Designing a minibinder against an F5/8 type C domain

Our target is an F5/8 type C domain-containing protein from Bugula neritina, and the sequence we use may be just one domain of it.

The target sequence: MDEQRAVLLLMLLSLSAASPSPSNLALNKATSSSGQHNKSSSPSVVVDGDQSYSFTNPSSGRFCTQCFLSTLSDNPWWRVDLGGQFFITNISIYTGAASYTIGPFEILSKETSGNLNLTDDYSQWNVIQNVSTLVSTYEYPLPTAVYAQHVAVMEKENPLNPENQQSLVLTEVEVYGFGE

The starting design, a helical minibinder of 94 residues: ETEEERRRRRLKAYWKQIKKILAQFKKLYEKEGKNPPFRKLWEKVQKVAKAAQEGNFDALFYLEGVDLSAFSEEVRELVREFRKLVLYYALAAQ

Co-folded model of the target and the binder:
């Protein structure tokens, strides 16, 4: 009789101790960027769970309804504070499908708070992926989980851009993993 | 260099790159131009470039909703590059 309860309890403990079901750790979390263009939505739309977008005529005051558009700079960036430290296993990046692209770009992480302005603090961030191509969607299953509180996306030098001034366009970023 | 001089220099540099992309599009059109969807894409790309040169960026939206799955990866890459450069041109013009 106690053996059946012990087996059931062991099965329940095994399920709770097994790999957690991944959830989007970035959803509705605090965001920041290197700079928001006048025609951009807030950086927070990148984590609102809505990958949809609609471009508007530039003369109407926005480039798109649910995307982040950075100001032009050498290495524009966007980041999210996950609100705690997690083991990150997957990152997905969306830019509005065939309409716009990002890249070359880096995906970066940081374990702790502190100076979170990547322009000033880049050397303190962990580069977890470097993408040298232009993409509209990028799904990255990490080969080894990365422990972090902050995740960022940064545009890097593009050889096709003679002025080395980039703009970062994002519609959604998803971060999957599990807590300690 | 003043802000306006820097802006004009950036516009010239972006436009030079856009012209290089258009030349690559033209070469691919000559290889694949018997395909009616490619002819339509090439016409739209030229219209966007002409509008950008005239300072009219509303034509950027002519490429929205175009189904690129019918084209080679080489054509799709050029469309991605073209859109990115025209976006940078538009942002620099402001």
């Amino acid at each position: 009789m106690d053996e059946q309860r012990a087996v059931l309890l062991l099965m329940l403990l095994s399920l709770s101790a097994a790999s957690p079901s991944p959830s989007n750790l970035a959803l509705n979390k605090a965001t920041s960027s290197s700079g928001q263009h006048n025609k951009s939505s807030s950086p927070s739309v990148v984590v609102d769970g809505d990958q949809s977008y609609s471009f508007t005529n530039p003369s109407s005051g926005r480039f798109c309804t649910q995307c982040f558009l950075s100001t032009l700079s050498d290495n524009p960036w966007w980041r999210v504070d996950l609100g705690g430290q997690f083991f990150i296993t997957n990152i997905s990046i969306y830019t509005g499908a065939a309409s716009y692209t990002i890249g070359p770009f880096e995906i970066l992480s940081k374990e702790t708070s502190g100076n979170l302005n990547l322009t000033d603090d880049y050397s303190q961030w962990n580069v977890i992926q470097n993408v040298s191509t232009l993409v509209s969607t990028y799904e990255y299953p990490l080969p080894t989980a990365v422990y972090a509180q902050h995740v960022a996306v940064m545009e890097k030098e593009n050889p096709l851009n003679p002025e080395n001034q980039q703009s970062l366009v994002l519609t959604e970023v998803e971060v999957y993993g599990f807590g300690e | 260099e003043t802000e306006e001089e820097r802006r004009r220099r950036r516009l010239k540099a972006y436009w030079k790159q856009i012209k290089k992309i258009l030349a690559q599009f033209k070469k691919l059109y000559e290889k694949e131009g018997k395909n009616p969807p490619f002819r339509k894409l090439w016409e739209k790309v030229q219209k966007v470039a002409k509008a950008a040169q005239e300072g009219n960026f509303d034509a950027l939206f002519y490429l929205e909703g175009v189904d690129l799955s019918a084209f080679s990866e080489e054509v799709r890459e050029l469309v991605r590059e073209f859109r990115k450069l025209v976006l940078y041109y538009a942002l620099a013009a402001q």

The site consists mostly of loops. It offers hydrophobic side chains such as Phe63, Tyr100 and Leu134, polar ones such as Asn161 and Gln165, and an acidic Glu155 on a strand. Every structure and outcome here comes from a structural model, so the effects are plausible predictions that nobody has measured.

1. We begin with F61E and Q94S, and predicted affinity increases over the starting design. In helix 3, Glu61 keeps the old phenylalanine's contact with the target's Phe55 but leaves Thr56. In the terminal loop, Ser94 stays against the target's Lys39 but leaves His37. Elsewhere, the binder's Arg10 gains a hydrogen bond to the target's Leu72 backbone, which may help, though we cannot credit either change alone. This becomes the best design so far.

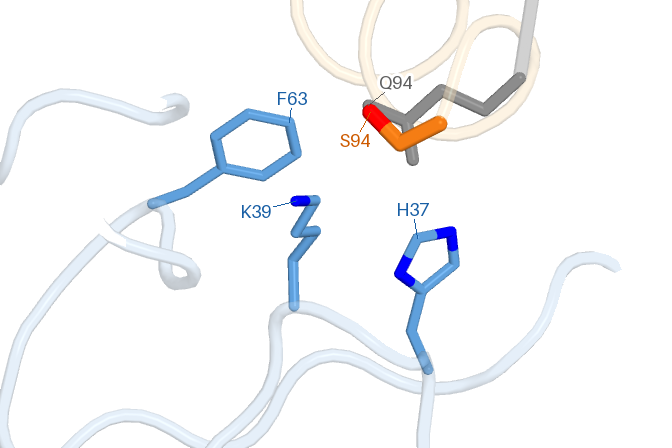
Q94S near the target's His37, Lys39 and Phe63, with the old side chain gray, the new one orange and target residues blue. In every panel, a dashed line is a polar contact in that particular model; a bond that most other predictions lack is treated as absent in the text.

2. Next come F57M and L87N, a pair predicted to be strongly deleterious. Phe57 in helix 3 rests on the target's Pro58, and Leu87 in helix 4 on its Phe63 and Tyr100. After the changes, the model cannot place the binder reliably. A polar asparagine probably suits that aromatic patch poorly, but the methionine may share the blame.

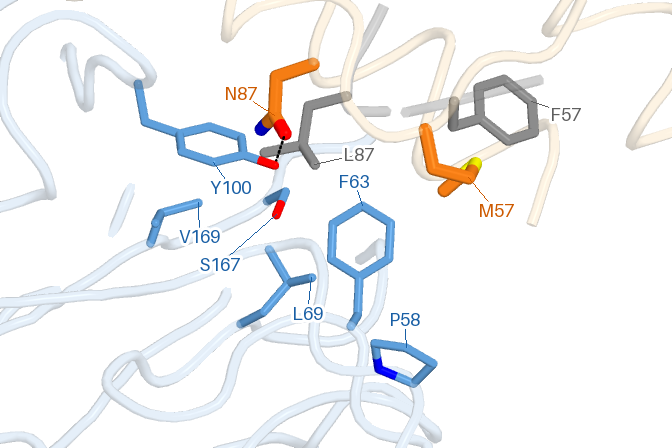
L87N and F57M with the target's Pro58, Phe63 and Tyr100.

3. With A90S and L91I, both in helix 4, predicted affinity decreases. Ser90 meets the target's Phe63 just as alanine does. Ile91 keeps the target's His37 and Phe63 and adds Leu69 and Leu72, but loses leucine's backbone hydrogen bond to His37. Both new residues favor helices less than the old ones, which may outweigh the wider contact. We keep neither.

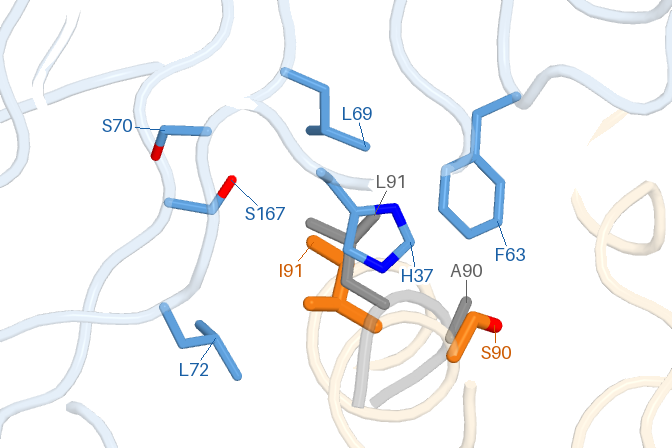
L91I and A90S with the target's His37, Phe63, Leu69 and Leu72.

4. Q17S with Y88L is far superior by the score. In helix 1, Gln17 only grazes the target, whereas the shorter Ser17 hydrogen-bonds to its Asn161 and Asn164. In helix 4, Leu88 stays against the target's Gln166 and Ser167, giving up tyrosine's contact with Leu72 and its bond to the Ser167 backbone. The binder's Glu64 also gains a bond to the target's Ser99 backbone. Perhaps the two smaller side chains together let the helices settle closer. Both join the best design so far.

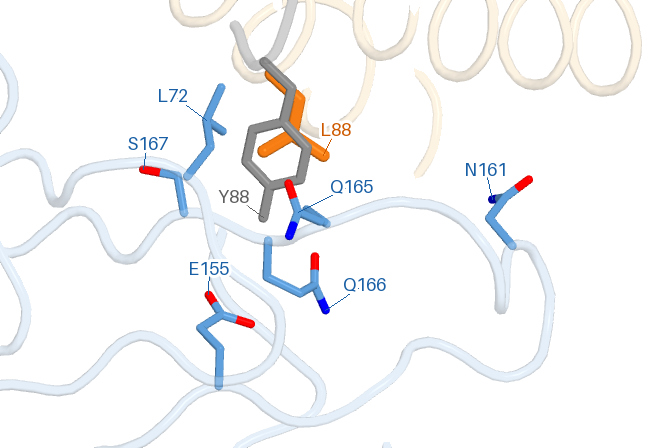
Y88L with the target's Leu72, Gln166 and Ser167.

5. Now we try E77Q and E81H in helix 4, and predicted affinity decreases sharply. Glu77 has no lasting contact, while Gln77 reaches the target's Thr133 and bonds to the Leu134 backbone. His81 still lies against the target's Leu134 and Leu160, but lacks glutamate's hydrogen bond to Asn158. The new contacts apparently fail to make up for the losses, and we move on without them.

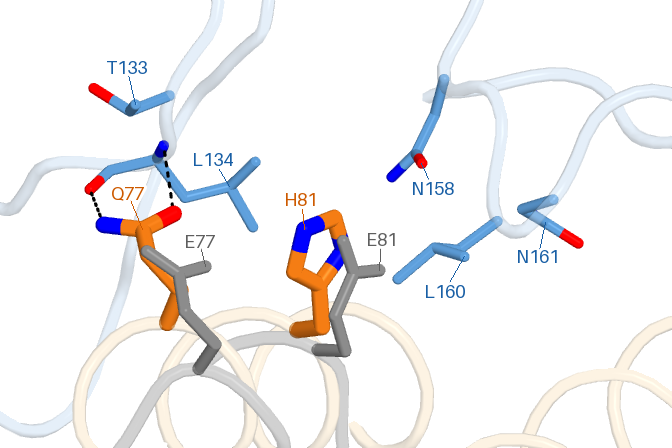
E81H and E77Q with the target's Thr133, Leu134, Asn158 and Leu160.

6. This candidate pairs L63A with E81H and is predicted to be very harmful. In helix 3, the binder's position 63 only brushes the target as either leucine or alanine. His81 again misses the target's Asn158. That shared loss suggests glutamate fits better here, although histidine is never tested alone. The best design so far stands.

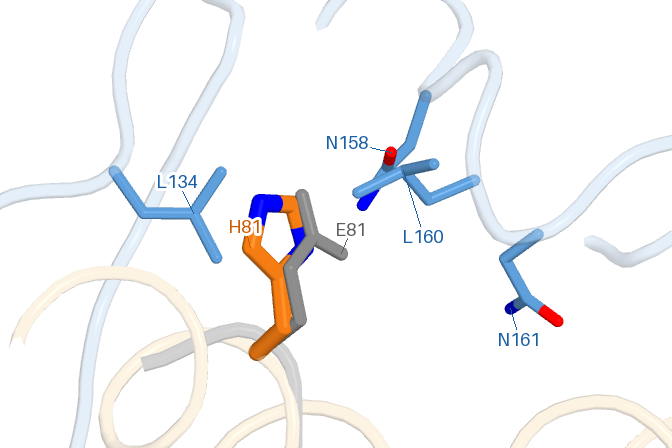
E81H with the target's Leu134, Asn158 and Leu160.

7. Y14Q and K20L, both in helix 1, give a candidate far inferior by the score. Tyr14 lies across the target's Leu72, Asn164 and Gln165 and bonds to the Gln165 backbone, while glutamine hardly reaches the surface. Lys20 donates hydrogen bonds to the target's Asn161 and the Leu160 backbone, which leucine's side chain cannot do. Either loss could be costly.

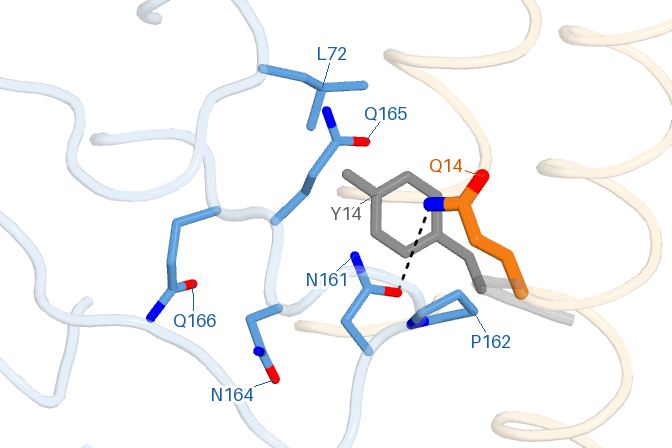
Y14Q with the target's Leu72, Asn161, Asn164 and Gln165.

8. Combining K20L with R80A is predicted to be highly deleterious. Leu20 once more finds no stable partner. In helix 4, Ala80 still touches the target's Leu134 but loses arginine's hydrogen bond to its backbone. Both changes remove long donors that reach the target's main chain, a likely reason for the drop.

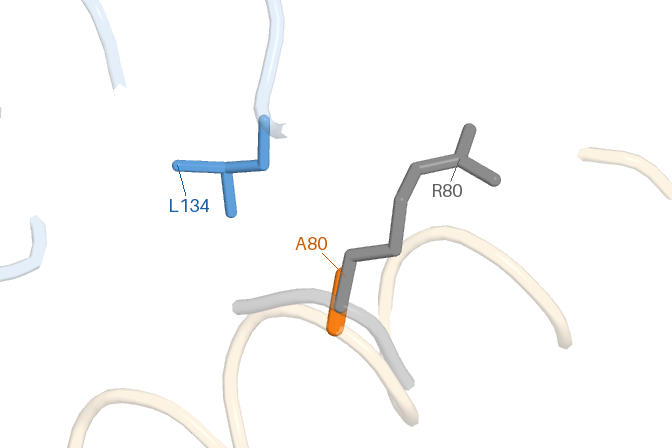
R80A beside the target's Leu134.

9. For K19D and E64Q, predicted affinity decreases steeply. Position 19 in helix 1 has no persistent target contact either way. In helix 3, Glu64 rests on the target's Ala97 and Ala98 and hydrogen-bonds to Ala98 and Ser99. Gln64 trades those bonds for one to the target's Tyr53. A carboxylate may suit this loop's donors better, though aspartate could also weaken helix 1.

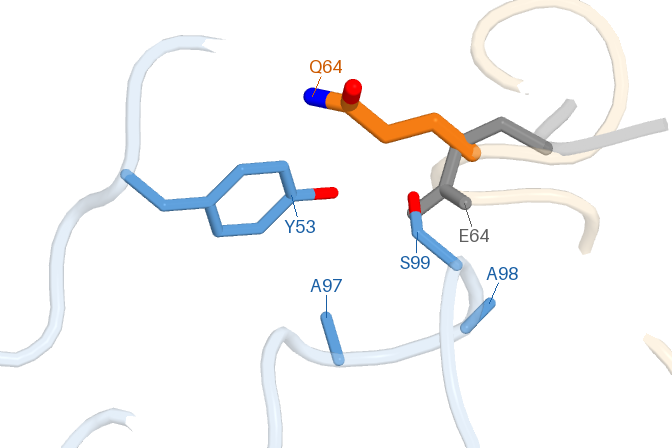
E64Q with the target's Tyr53, Ala97, Ala98 and Ser99.

10. The candidate carrying R10Y and A90R scores as markedly inferior. Arg10 in helix 1 bonds to the target's Gln165 and the Leu72 backbone, whereas tyrosine merely leans on Gln165. Arg90 adds the target's Pro58 to alanine's contact with Phe63. The missing bonds may matter, but the one to Leu72 also vanishes in many candidates that retain Arg10, so we should read it cautiously.

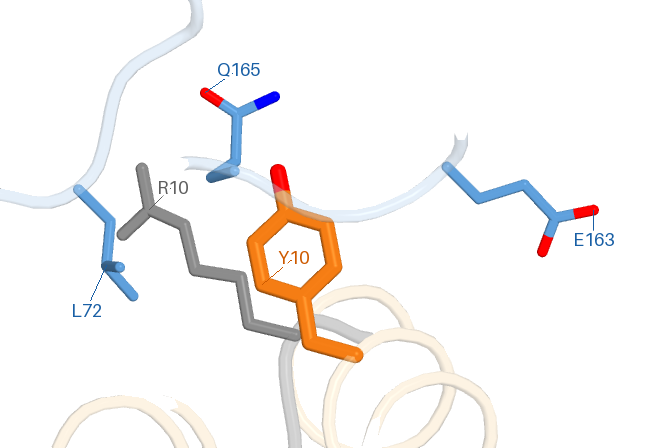
R10Y with the target's Leu72, Glu163 and Gln165.

11. S17R together with R80I is predicted to do substantial harm. Arg17 bonds to the target's Leu160 backbone in place of serine's bonds to Asn161 and Asn164. Ile80, like alanine earlier, touches the target's Leu134 without bonding to it. Hydrophobic contact alone may be insufficient at position 80, though each test there includes a second change.

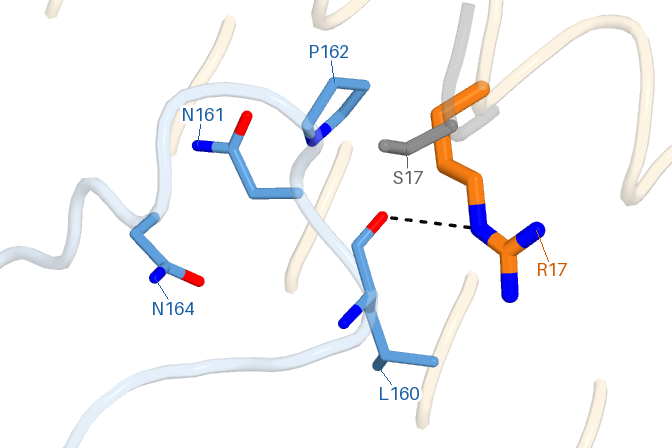
S17R with the target's Leu160, Asn161 and Asn164.

12. Turning to K84S and L87W in helix 4, we see a large decrease in predicted affinity. Lys84 forms a salt bridge with the target's Glu155, bonds to the Gly103 backbone and lies along Leu134. Serine is too short and uncharged to take over. Trp87 spreads beyond the target's Phe63 and Tyr100 to Pro58, Leu69 and Val169, but this does not rescue the pair.

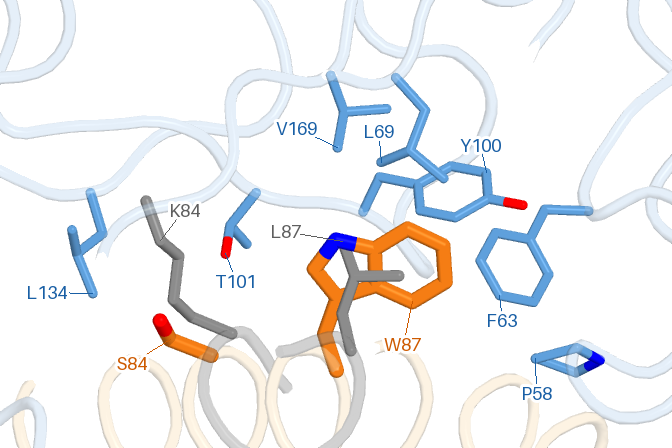
L87W and K84S with the target's Phe63, Leu69, Tyr100 and Leu134.

13. At the same positions, K84L and L87Y are predicted to be severely deleterious. Leu84 preserves contact with the target's Leu134 but neither polar interaction. Tyr87 meets the target's Leu69, Tyr100 and Val169 and leaves Phe63. Losing lysine's charged tip could explain both this result and the previous one, as could an oversized ring at position 87.

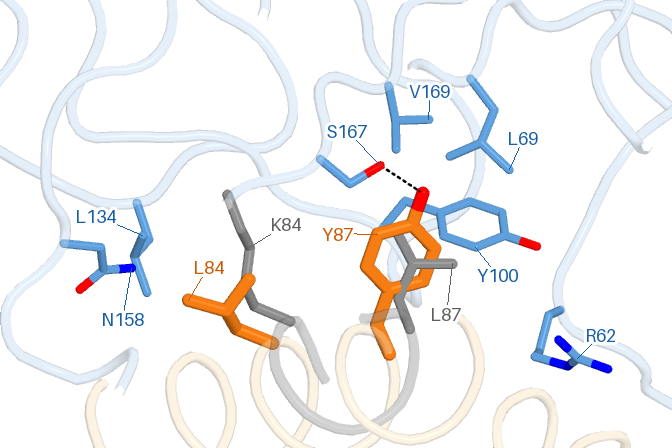
K84L and L87Y with the target's Leu69, Tyr100, Leu134 and Val169.

14. Predicted affinity decreases greatly with A92V and S94E. Position 92 in helix 4 skims the target's Leu72 as either residue, and Glu94 adds a salt bridge to the target's Lys39. These local contacts do not explain the result. Farther away, the binder's Arg10 loses its bonds to the target's Leu72 and Gln165, hinting at a shifted fit.

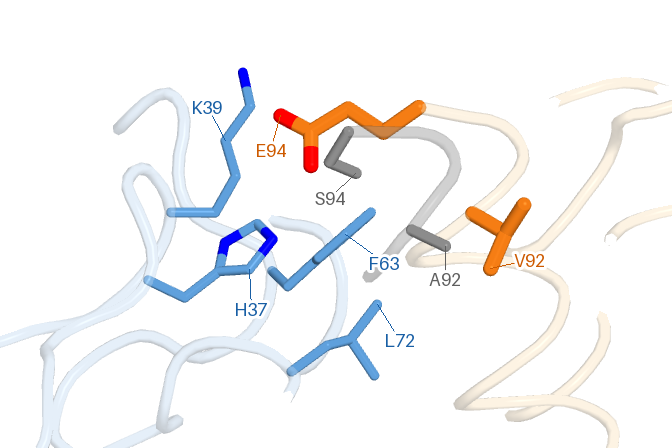
S94E and A92V with the target's Lys39 and Leu72.

15. Here we make D58E and L91E, which the model predicts to be very harmful. Asp58 in helix 3 has no regular partner on the target, while Leu91 nestles against its His37 and Phe63. With both changes, no dependable binding arrangement emerges. Putting a charge against those rings is the likelier cause, though it is not isolated.

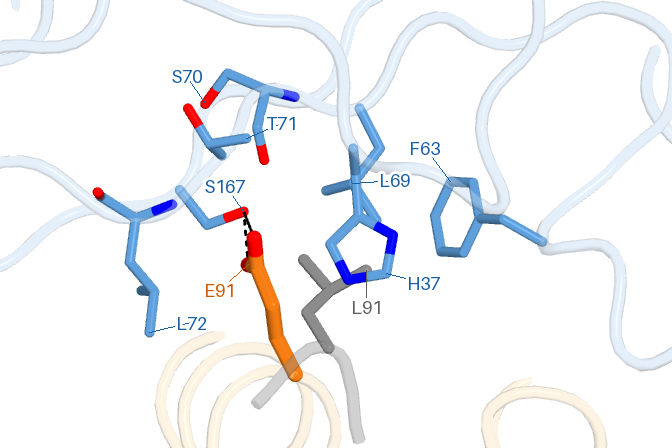
L91E with the target's His37, Phe63, Leu69 and Leu72.

16. S17R returns alongside E61R, and the result is much inferior by the score. Arg17 now simply rests on the target's Leu160, again without serine's bonds to the two asparagines. Arg61 has a weaker hold on the target's Phe55 than glutamate does. Taken with the earlier glutamine and arginine, this suggests position 17 suits a short polar side chain.

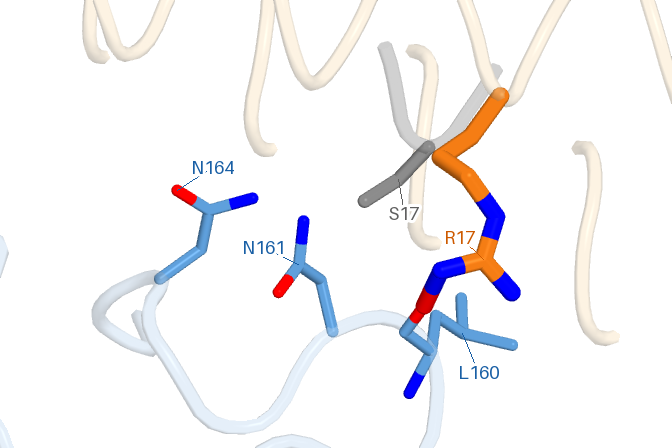
S17R with the target's Leu160, Asn161 and Asn164.

17. With D58K and S94T, there is a large decrease in predicted affinity. Lys58 reaches the target's Phe55 and Thr56, where aspartate makes no lasting contact, and Thr94 moves from the target's Lys39 to its Pro58. The binder's Arg10 and Tyr14 both leave the target's Leu72. The fit may have shifted, but the contacts give no clear cause.

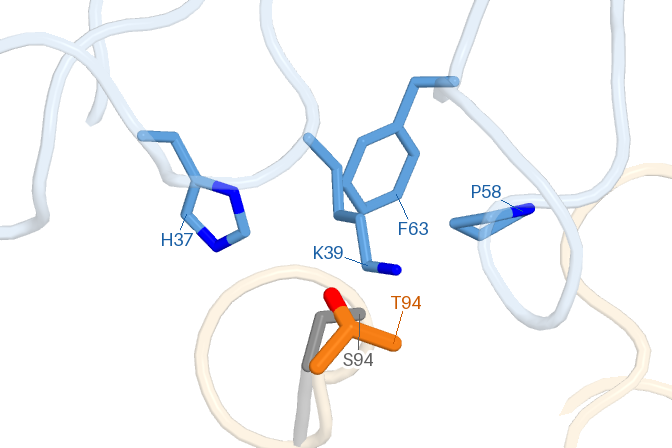
S94T with the target's His37, Lys39, Pro58 and Phe63.

The best design overall is candidate 4, carrying Q17S, F61E, Y88L and Q94S. It is far superior to the start by the score, and the model is confident about its interface.

Its sequence: ETEEERRRRRLKAYWKSIKKILAQFKKLYEKEGKNPPFRKLWEKVQKVAKAAQEGNFDALEYLEGVDLSAFSEEVRELVREFRKLVLLYALAAS

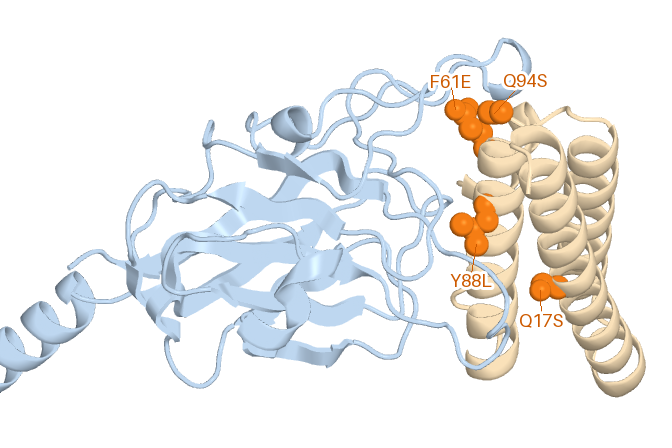
The final complex, with the target pale blue, the binder pale orange and side chains that differ from the start as orange spheres.

So what does this target want? Remembering that every change comes with a partner, the predictions favor a polar network from helix 1: a small serine at position 17 for the target's Asn161 and Asn164, flanked by Arg10, Tyr14 and Lys20. In helix 3, they favor the binder's Glu64 against the target's Ala98 and Ser99.

Along helix 4, they favor long charged side chains, with Arg80 reaching the target's Leu134 backbone, Glu81 its Asn158, and Lys84 its Glu155 and Gly103. Moderate hydrophobic bulk follows, with the binder's Leu87, Ala90 and Leu91 around the target's Phe63, and Leu88 against its Gln166 and Ser167. The binder's Glu61 and Ser94 complete the edges.

The predictions argue against a long side chain at position 17, polar or charged replacements for Leu87 and Leu91, and trading hydrogen bonds for hydrophobic contact. They also discourage adding bulk or a salt bridge for its own sake, since new contacts here often accompany a lower predicted affinity.